Student: The target is a cupin from Amycolatopsis, and the site mixes aromatic rings with acidic side chains across strands, helices and loops. How does a nanobody cover the greasy parts while satisfying the polar ones?

The target sequence is AAMSVGFARYGKGEKNPWKMTYDEALVITSGTFTVEGPSGSVTARAGEVIYLRSGTEVVYAADEDTELVYVTYPHWLAATESSVEAHRLGDFHEA

The starting nanobody is DVQLVESGGGLVQPGGSLRLSCAASGDISRFVGLGWYRQAPGKQRELVATIFDNGDTVYADSVKGRFTISRDNAKNTVYLQMNSLRPEDTAVYYCNAIKELGLPQVKHYWGQGTLVTVSS

A model of the two together, with the target as the first chain:
């Protein structure tokens, strides 16, 4: 298995509940981004990094319009689709 | 948007082989995943194989060792080589492309399907 690397954009106020089936680093390049977790929230601004471990149930929350780079291991979609959490993909759709 | 057109389906005897092709109307290098699903009569659509943008592949247990997914970015085409076909592989096979909208959000694009019948 290999890492997946990509870019993501979130609109101000967007919240996306999720459960990690992979490890993830989020490198914030613009805006302010919060990950709400069971033991509290972590907020990062441009130049800061959020690290998330597999197994963690989170809410991604964009406090402002946000751009970031994500790095996951293994590939986030492969891990999600092969897990019991695959149903969560149906919770996020562009109309 | 992308249009996906499958070809290569047909009638084949058990133990035979078929190669499915899926031609895309646009650049497939921009999708996080390309794959094949199938739906047999009376059953839900199920994953057969996916090839991801990092090169990793995933196969359903029932097809491992018999089916191989591949891609040719220059031709904007994804393939499914199906060997050692069994009657239970009979289904309509759908090409699938997965576009990332912003992790973890995705959009799936689907072809119209091509019928594979494995029968003596």
């Amino acid at each position: 298995a290999a890492m997946s690397v990509g870019f993501a954009r979130y609109g101000k106020g967007e919240k996306n509940p999720w459960k990690m089936t992979y490890d993830e680093a989020l490198v914030i390049t613009s805006g302010t981004f919060t990950v709400e977790g069971p033991s509290g929230s972590v907020t990062a601004r441009a130049g800061e990094v959020i690290y998330l471990r597999s197994g963690t149930e989170v809410v991604y929350a964009a406090d402002e319009d946000t751009e970031l780079v994500y790095v996951t291991y293994p590939h986030w979609l492969a891990a999600t689709e092969s897990s019991v959490e695959a149903h969560r993909l149906g919770d996020f759709h562009e109309a | 948007d992308v249009q996906l057109v499958e070809s290569g389906g047909g009638l084949v005897q058990p133990g035979g082989s078929l190669r499915l092709s899926c031609a895309a109307s646009g650049d497939i290098s921009r999708f996080v995943g390309l794959g094949w699903y199938r739906q047999a009569p009376g059953k839900q659509r199920e994953l057969v194989a996916t090839i991801f943008d990092n090169g990793d592949t995933v196969y359903a247990d029932s097809v491992k060792g018999r089916f191989t997914i591949s891609r040719d970015n220059a031709k904007n085409t994804v393939y499914l080589q199906m060997n050692s076909l069994r009657p239970e592989d009979t289904a309509v096979y759908y090409c699938n492309a997965i576009k990332e909208l912003g992790l973890p959000q995705v959009k799936h694009y689907w072809g119209q399907g091509t019928l594979v019948t494995v029968s003596s």

Tutor: We can follow that through replacements in the binder, each judged against the template, the best design so far. All structures and binding outcomes here are computed, not measured. Numbering runs sequentially along each chain, without an antibody scheme.

Student: Does G102P, in CDR3, improve affinity?

Tutor: No, predicted affinity drops sharply. The glycine only grazes target Y10, and the proline design has no reliable pose. Proline may restrict the loop unhelpfully in this template, but the contacts don't settle it.

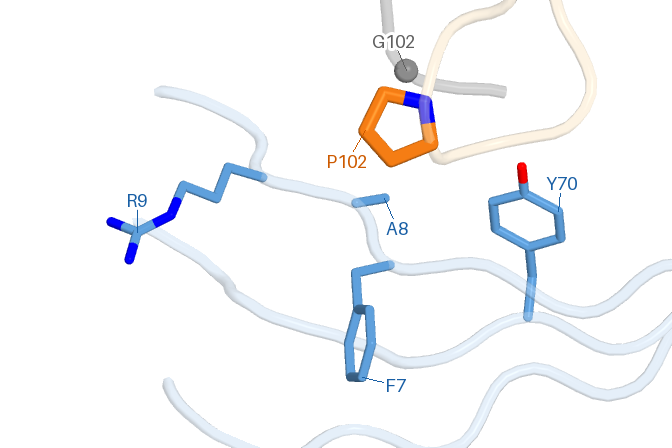
G102P near target F7, A8, R9 and Y70, with the old side chain gray, the new one orange and target residues blue. These views use one predicted model apiece and draw its polar contacts as dashes; only those that persist from model to model count as bonds in the text.

Student: Where does F52S, in CDR2, stand relative to the template?

Tutor: About level in predicted binding. The phenylalanine lies against target H75, L77 and A78, while serine reaches only H75. New contacts may compensate: binder V32 meets target W76 and L77, and binder T50 hydrogen-bonds to target E81.

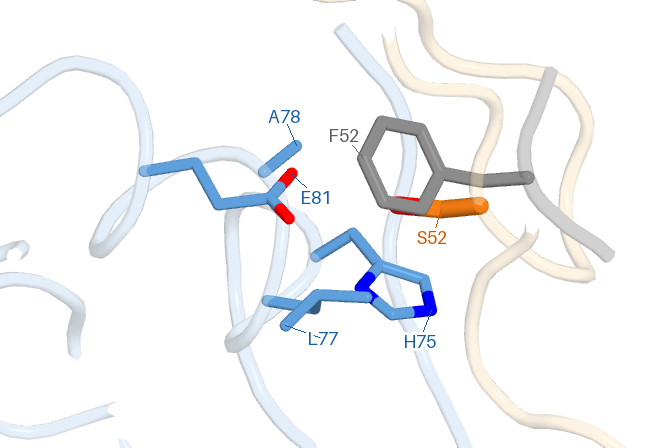
F52S with target H75, L77, A78 and E81.

Student: D56N, also in CDR2: keep or toss?

Tutor: Toss; predicted binding worsens. The aspartate rests on target A1 and hydrogen-bonds to the backbone of A2. Asparagine is similar in shape but neutral, and no dependable pose emerges to explain the loss.

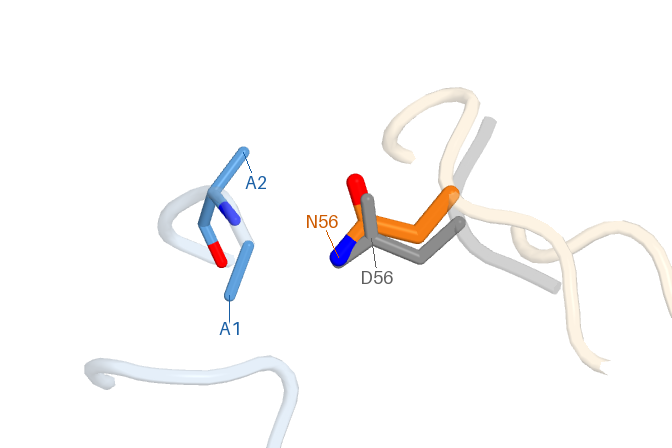
D56N with target A1 and A2.

Student: Is affinity higher with L103H, in CDR3?

Tutor: Yes, predicted affinity improves greatly, and this becomes the template. Leucine contacts target Y60, Y70 and W76, and its backbone hydrogen-bonds to Y10. Histidine gives up Y60, keeps the rest and adds a hydrogen bond to target E24. Its flat, polar ring plausibly suits an aromatic pocket containing an acid. Binder P104 also gains contact with target W76, and binder V106 with target L89.

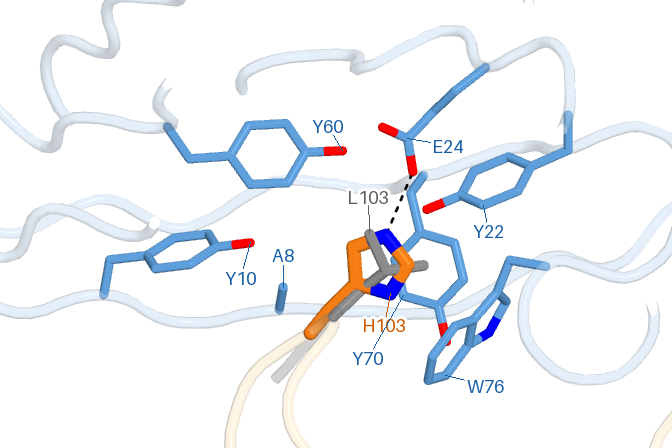
L103H with target Y10, E24, Y60, Y70 and W76.

Student: How does F52H with D56I compare?

Tutor: Roughly level with the template, as modelled. Histidine retains the phenylalanine's contacts and hydrogen-bonds to target E81. Isoleucine merely leans on target A2, and binder positions 54 and 56 both lose their hydrogen bonds to its backbone. Gains and losses may cancel, and neither replacement is carried forward.

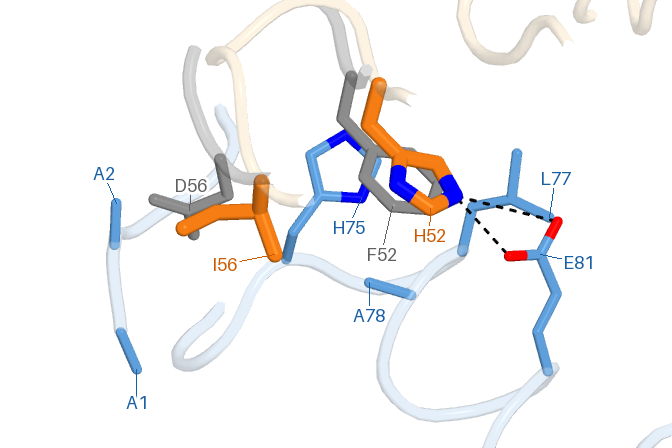
F52H and D56I with target A1, A2, H75, L77, A78 and E81.

Student: Keep or toss F52L with N54A, both in CDR2?

Tutor: Toss; computed binding weakens. Leucine covers the same target residues as phenylalanine. The asparagine hydrogen-bonds to the backbone of target A2 and M3 and touches H75, whereas alanine makes no lasting contact. That points toward position 54, though the pair prevents a firm assignment.

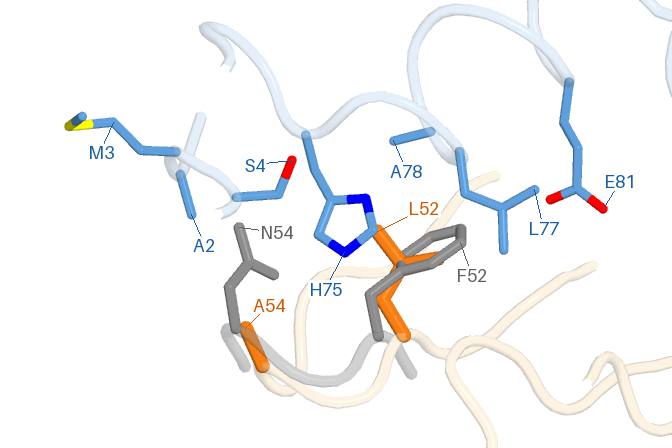
F52L and N54A with target A2, M3, H75, L77 and A78.

Student: Does N54H improve affinity?

Tutor: No, predicted affinity falls steeply, with no trustworthy pose. A bulkier ring may be unable to reproduce the amide's hydrogen bonds to the target backbone.

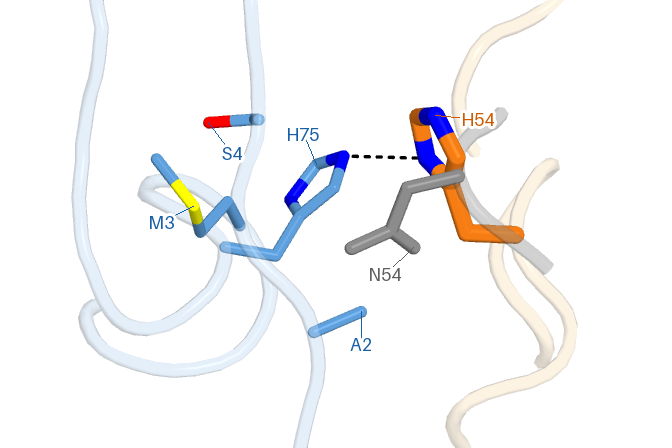
N54H with target A2, M3, S4 and H75.

Student: Where does T50K, in CDR2, stand?

Tutor: Ahead in predicted binding, so it joins the template. Threonine scarcely reaches target E81, on a helix. The longer, positive lysine lies against that glutamate and forms a salt bridge, the likely source of the gain.

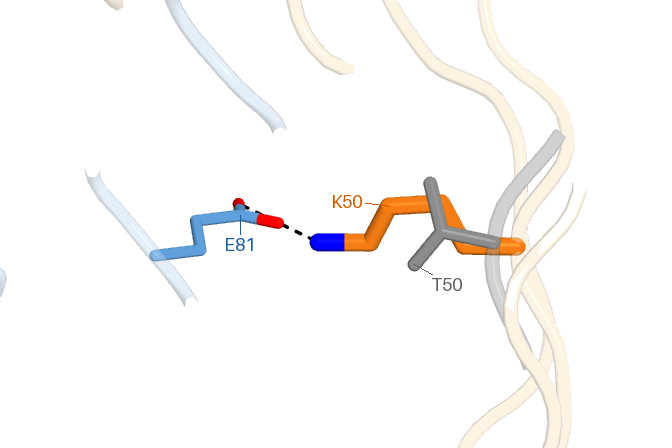
T50K with target E81.

Student: F52A: keep or toss?

Tutor: Toss; predicted binding is much worse. Alanine keeps target H75 but leaves L77 and A78, which binder K50 and V58 now touch. Serine shed the same contacts harmlessly in an earlier template, so lost bulk alone doesn't explain this.

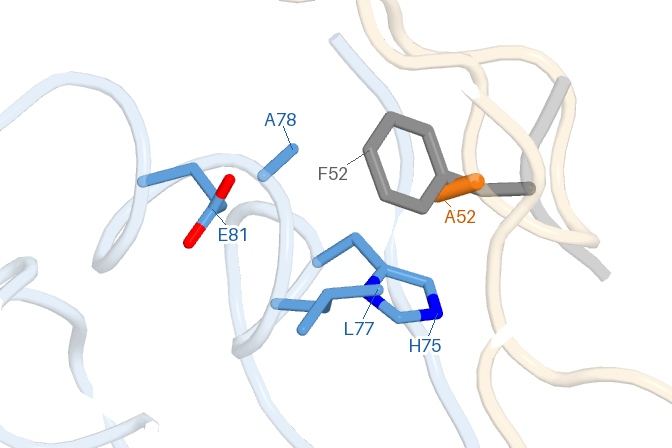
F52A with target H75, L77, A78 and E81.

Student: Does affinity rise with N54D plus I98V, in CDR3?

Tutor: No, it is predicted to drop a long way. Valine sits against target L77 as isoleucine does, but aspartate only brushes target A2, M3 and H75. It lacks the amide's ability to donate hydrogen bonds, making it the likelier culprit, although this design doesn't isolate it.

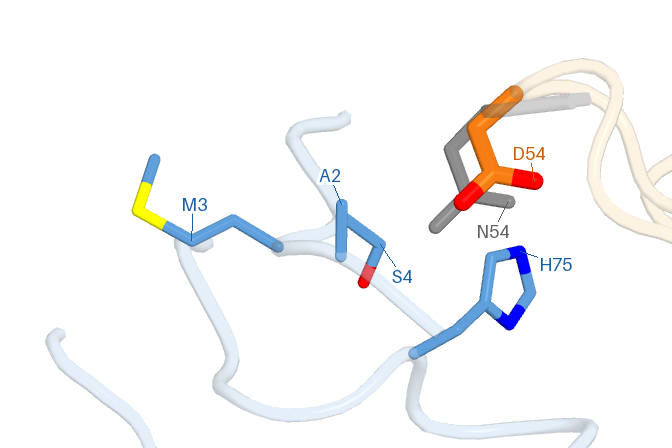
N54D with target A2, M3, S4 and H75.

Student: Where does I98V with G102P fall against the template?

Tutor: Ahead, by prediction, and both are carried forward. Valine preserves the contact with target L77, and proline settles against target Y10, where glycine has no stable contact. Proline fared badly in the starting design, so its effect seems to depend on its surroundings, which now include binder H103. Neither replacement can take sole credit.

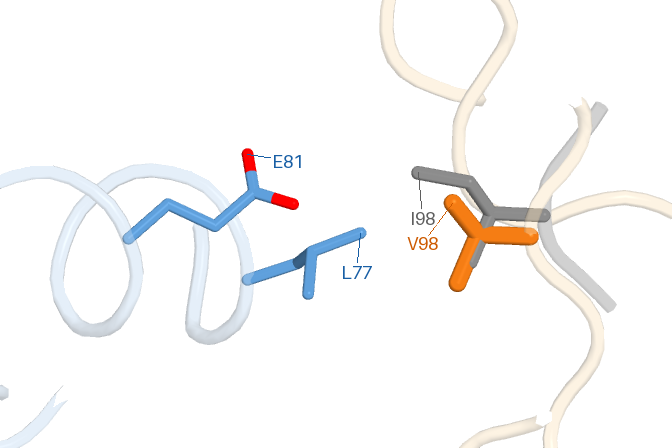
I98V with target L77 and E81.

Student: D53N in CDR2 with K107A in CDR3: keep or toss?

Tutor: Either; predicted binding is about the same, and the template stays. Asparagine hydrogen-bonds to target H75 just as aspartate does, and both lysine and alanine only skim target D91. Neither charge appears essential.

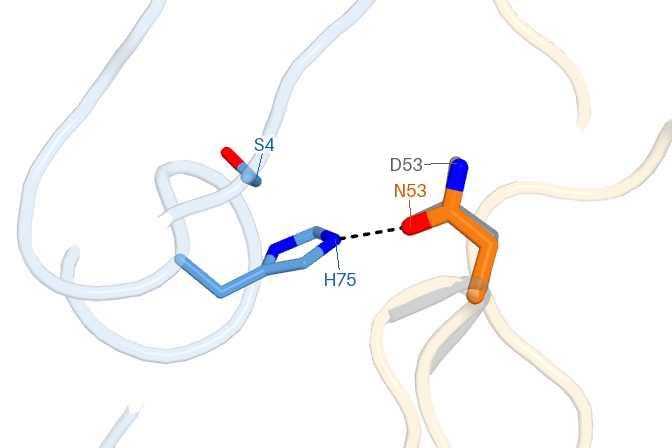
D53N with target S4 and H75.

Student: Does H103R strengthen binding?

Tutor: No, modelled affinity drops. Arginine forms a salt bridge with target E24, hydrogen-bonds to Y22 and touches W18 and W76. However, it loses histidine's contact with Y70, and its backbone bond moves from target Y10 to N16. Binder K50 also stops lying against target E81. The longer side chain may reach the acid at the expense of the surrounding fit.

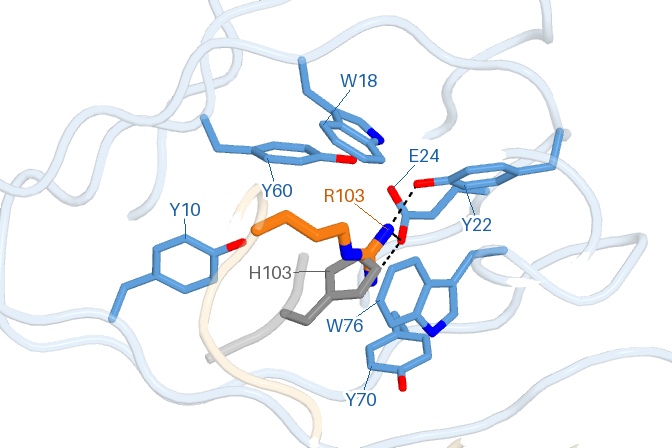
H103R with target Y10, W18, Y22, E24, Y70 and W76, the old binder laid onto the new pose.

Student: How does N54S rank?

Tutor: Behind the template in predicted binding. Serine hardly reaches target A2, M3 or H75, and binder D56 loses contact with target A1. A hydroxyl is polar, but this one is probably too short to stand in for the amide.

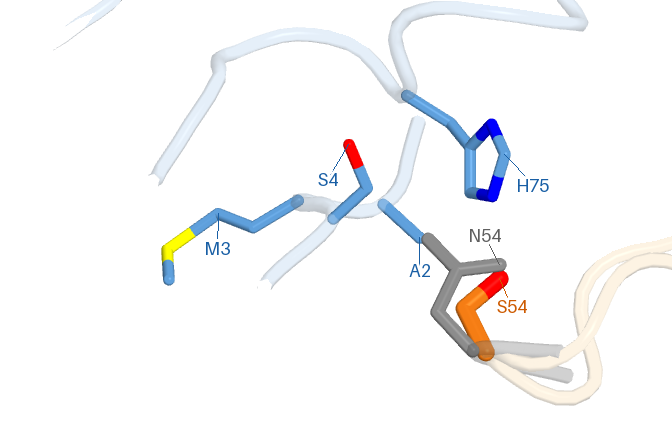
N54S with target A2, M3, S4 and H75.

Student: Keep or toss P104T, in CDR3?

Tutor: Toss; computed binding worsens greatly. Proline nestles among target W18, Y60 and W76, while threonine just grazes N16. The pose shifts, and binder P102 and H103 both let go of target Y10. Proline probably shapes the loop as well as filling that aromatic patch.

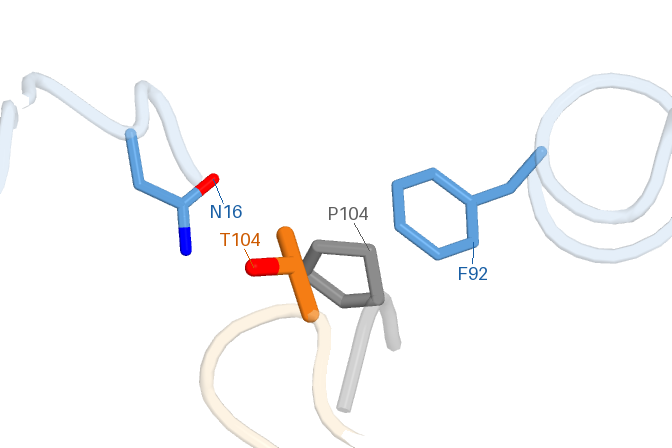
P104T with target N16 and F92.

Student: Does G33F in CDR1 with H103N improve affinity?

Tutor: No, predicted affinity is far lower, and no convincing pose is found. Phenylalanine might crowd target L77, which the glycine almost touches, and asparagine lacks the ring that histidine lays against target Y70 and W76. Either could be responsible.

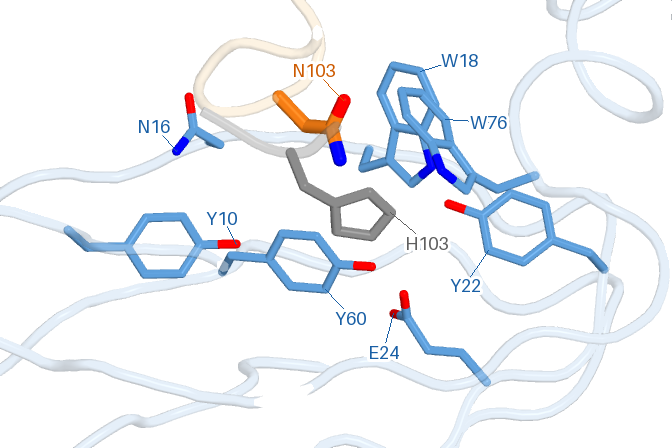
H103N with target Y10, E24, Y60 and W76, the variant laid onto the earlier design's pose.

Student: Where does P104M stand?

Tutor: Far behind, as predicted. Methionine leaves the proline's aromatic patch for target Y10 and N16. The pose moves, and binder H103 loses its backbone bond to Y10 despite making other contacts there. A flexible greasy chain seems a poor substitute for a rigid ring.

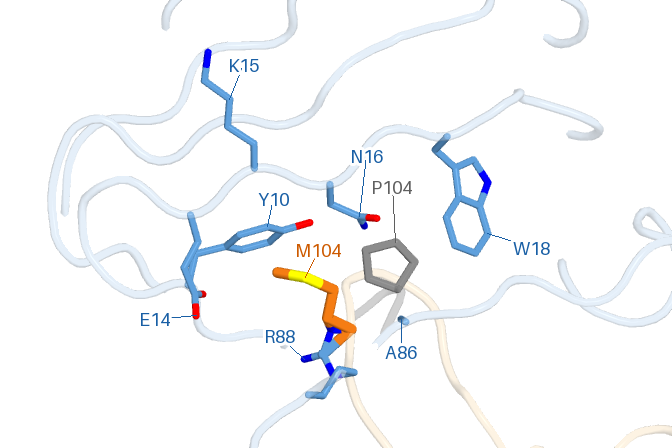
P104M with target Y10, N16 and W18.

Student: P104F with H108R, both in CDR3: keep or toss?

Tutor: Toss; predicted binding is much weaker. Phenylalanine keeps target W18 and Y60 but exchanges W76 for Y70. Position 108 trades contact with target F92 for a salt bridge to E81. Again the pose shifts and binder H103 loses its backbone bond to target Y10. That resembles the other position 104 designs, though the arginine may contribute.

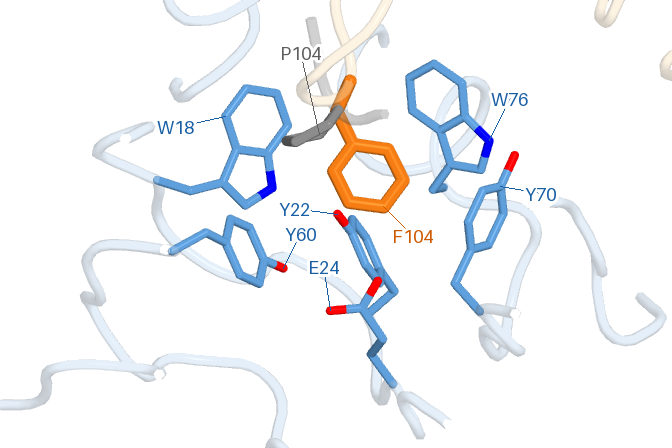
P104F with target W18, Y60, Y70 and W76.

Student: Is affinity better with D56K?

Tutor: No, predicted affinity drops. Lysine abandons target A1 and A2 for A78. Aspartate may suit the start of the target chain better, though isoleucine was tolerated alongside F52H, so an acid isn't indispensable.

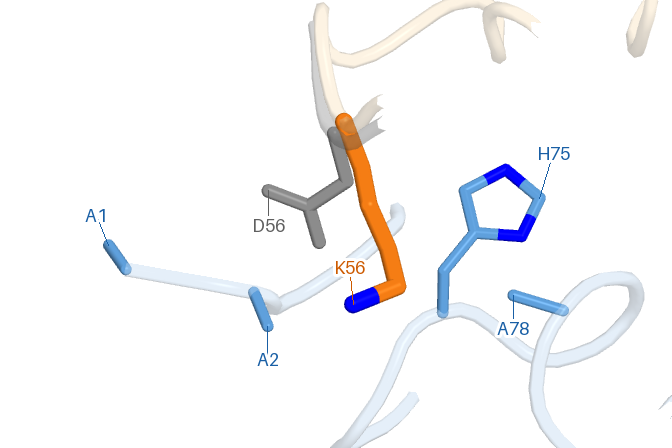
D56K with target A1, A2, H75 and A78.

Student: Which design is best overall?

Tutor: The one carrying T50K, I98V, G102P and L103H. It is predicted to bind far better than the start, with a confidently modelled interface.

Its sequence is DVQLVESGGGLVQPGGSLRLSCAASGDISRFVGLGWYRQAPGKQRELVAKIFDNGDTVYADSVKGRFTISRDNAKNTVYLQMNSLRPEDTAVYYCNAVKELPHPQVKHYWGQGTLVTVSS

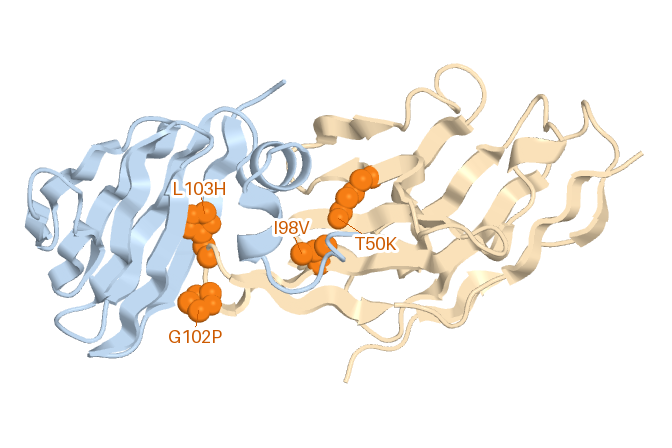
The whole final complex, target pale blue and binder pale orange, with side chains that differ from the start as orange spheres.

Student: What does this target want from a binder?

Tutor: In CDR3, the predictions favor histidine at 103, against target Y70 and W76 and bonded to E24 and Y10, followed by proline at 104 among W18, Y60 and W76. In that setting they also favor proline at 102 on target Y10 together with valine at 98 on L77.

In CDR2, they favor lysine at 50 for target E81, asparagine at 54 for the backbone of A2 and M3, and aspartate at 56 beside A1 and A2. Phenylalanine at 52 covers target H75, L77 and A78, although some substitutes are tolerated, and either aspartate or asparagine serves at 53.

They argue against replacing binder N54 or P104, and against alanine at 52, asparagine or lysine at 56, and arginine at 103. A new salt bridge appears to help only when the surrounding fit survives.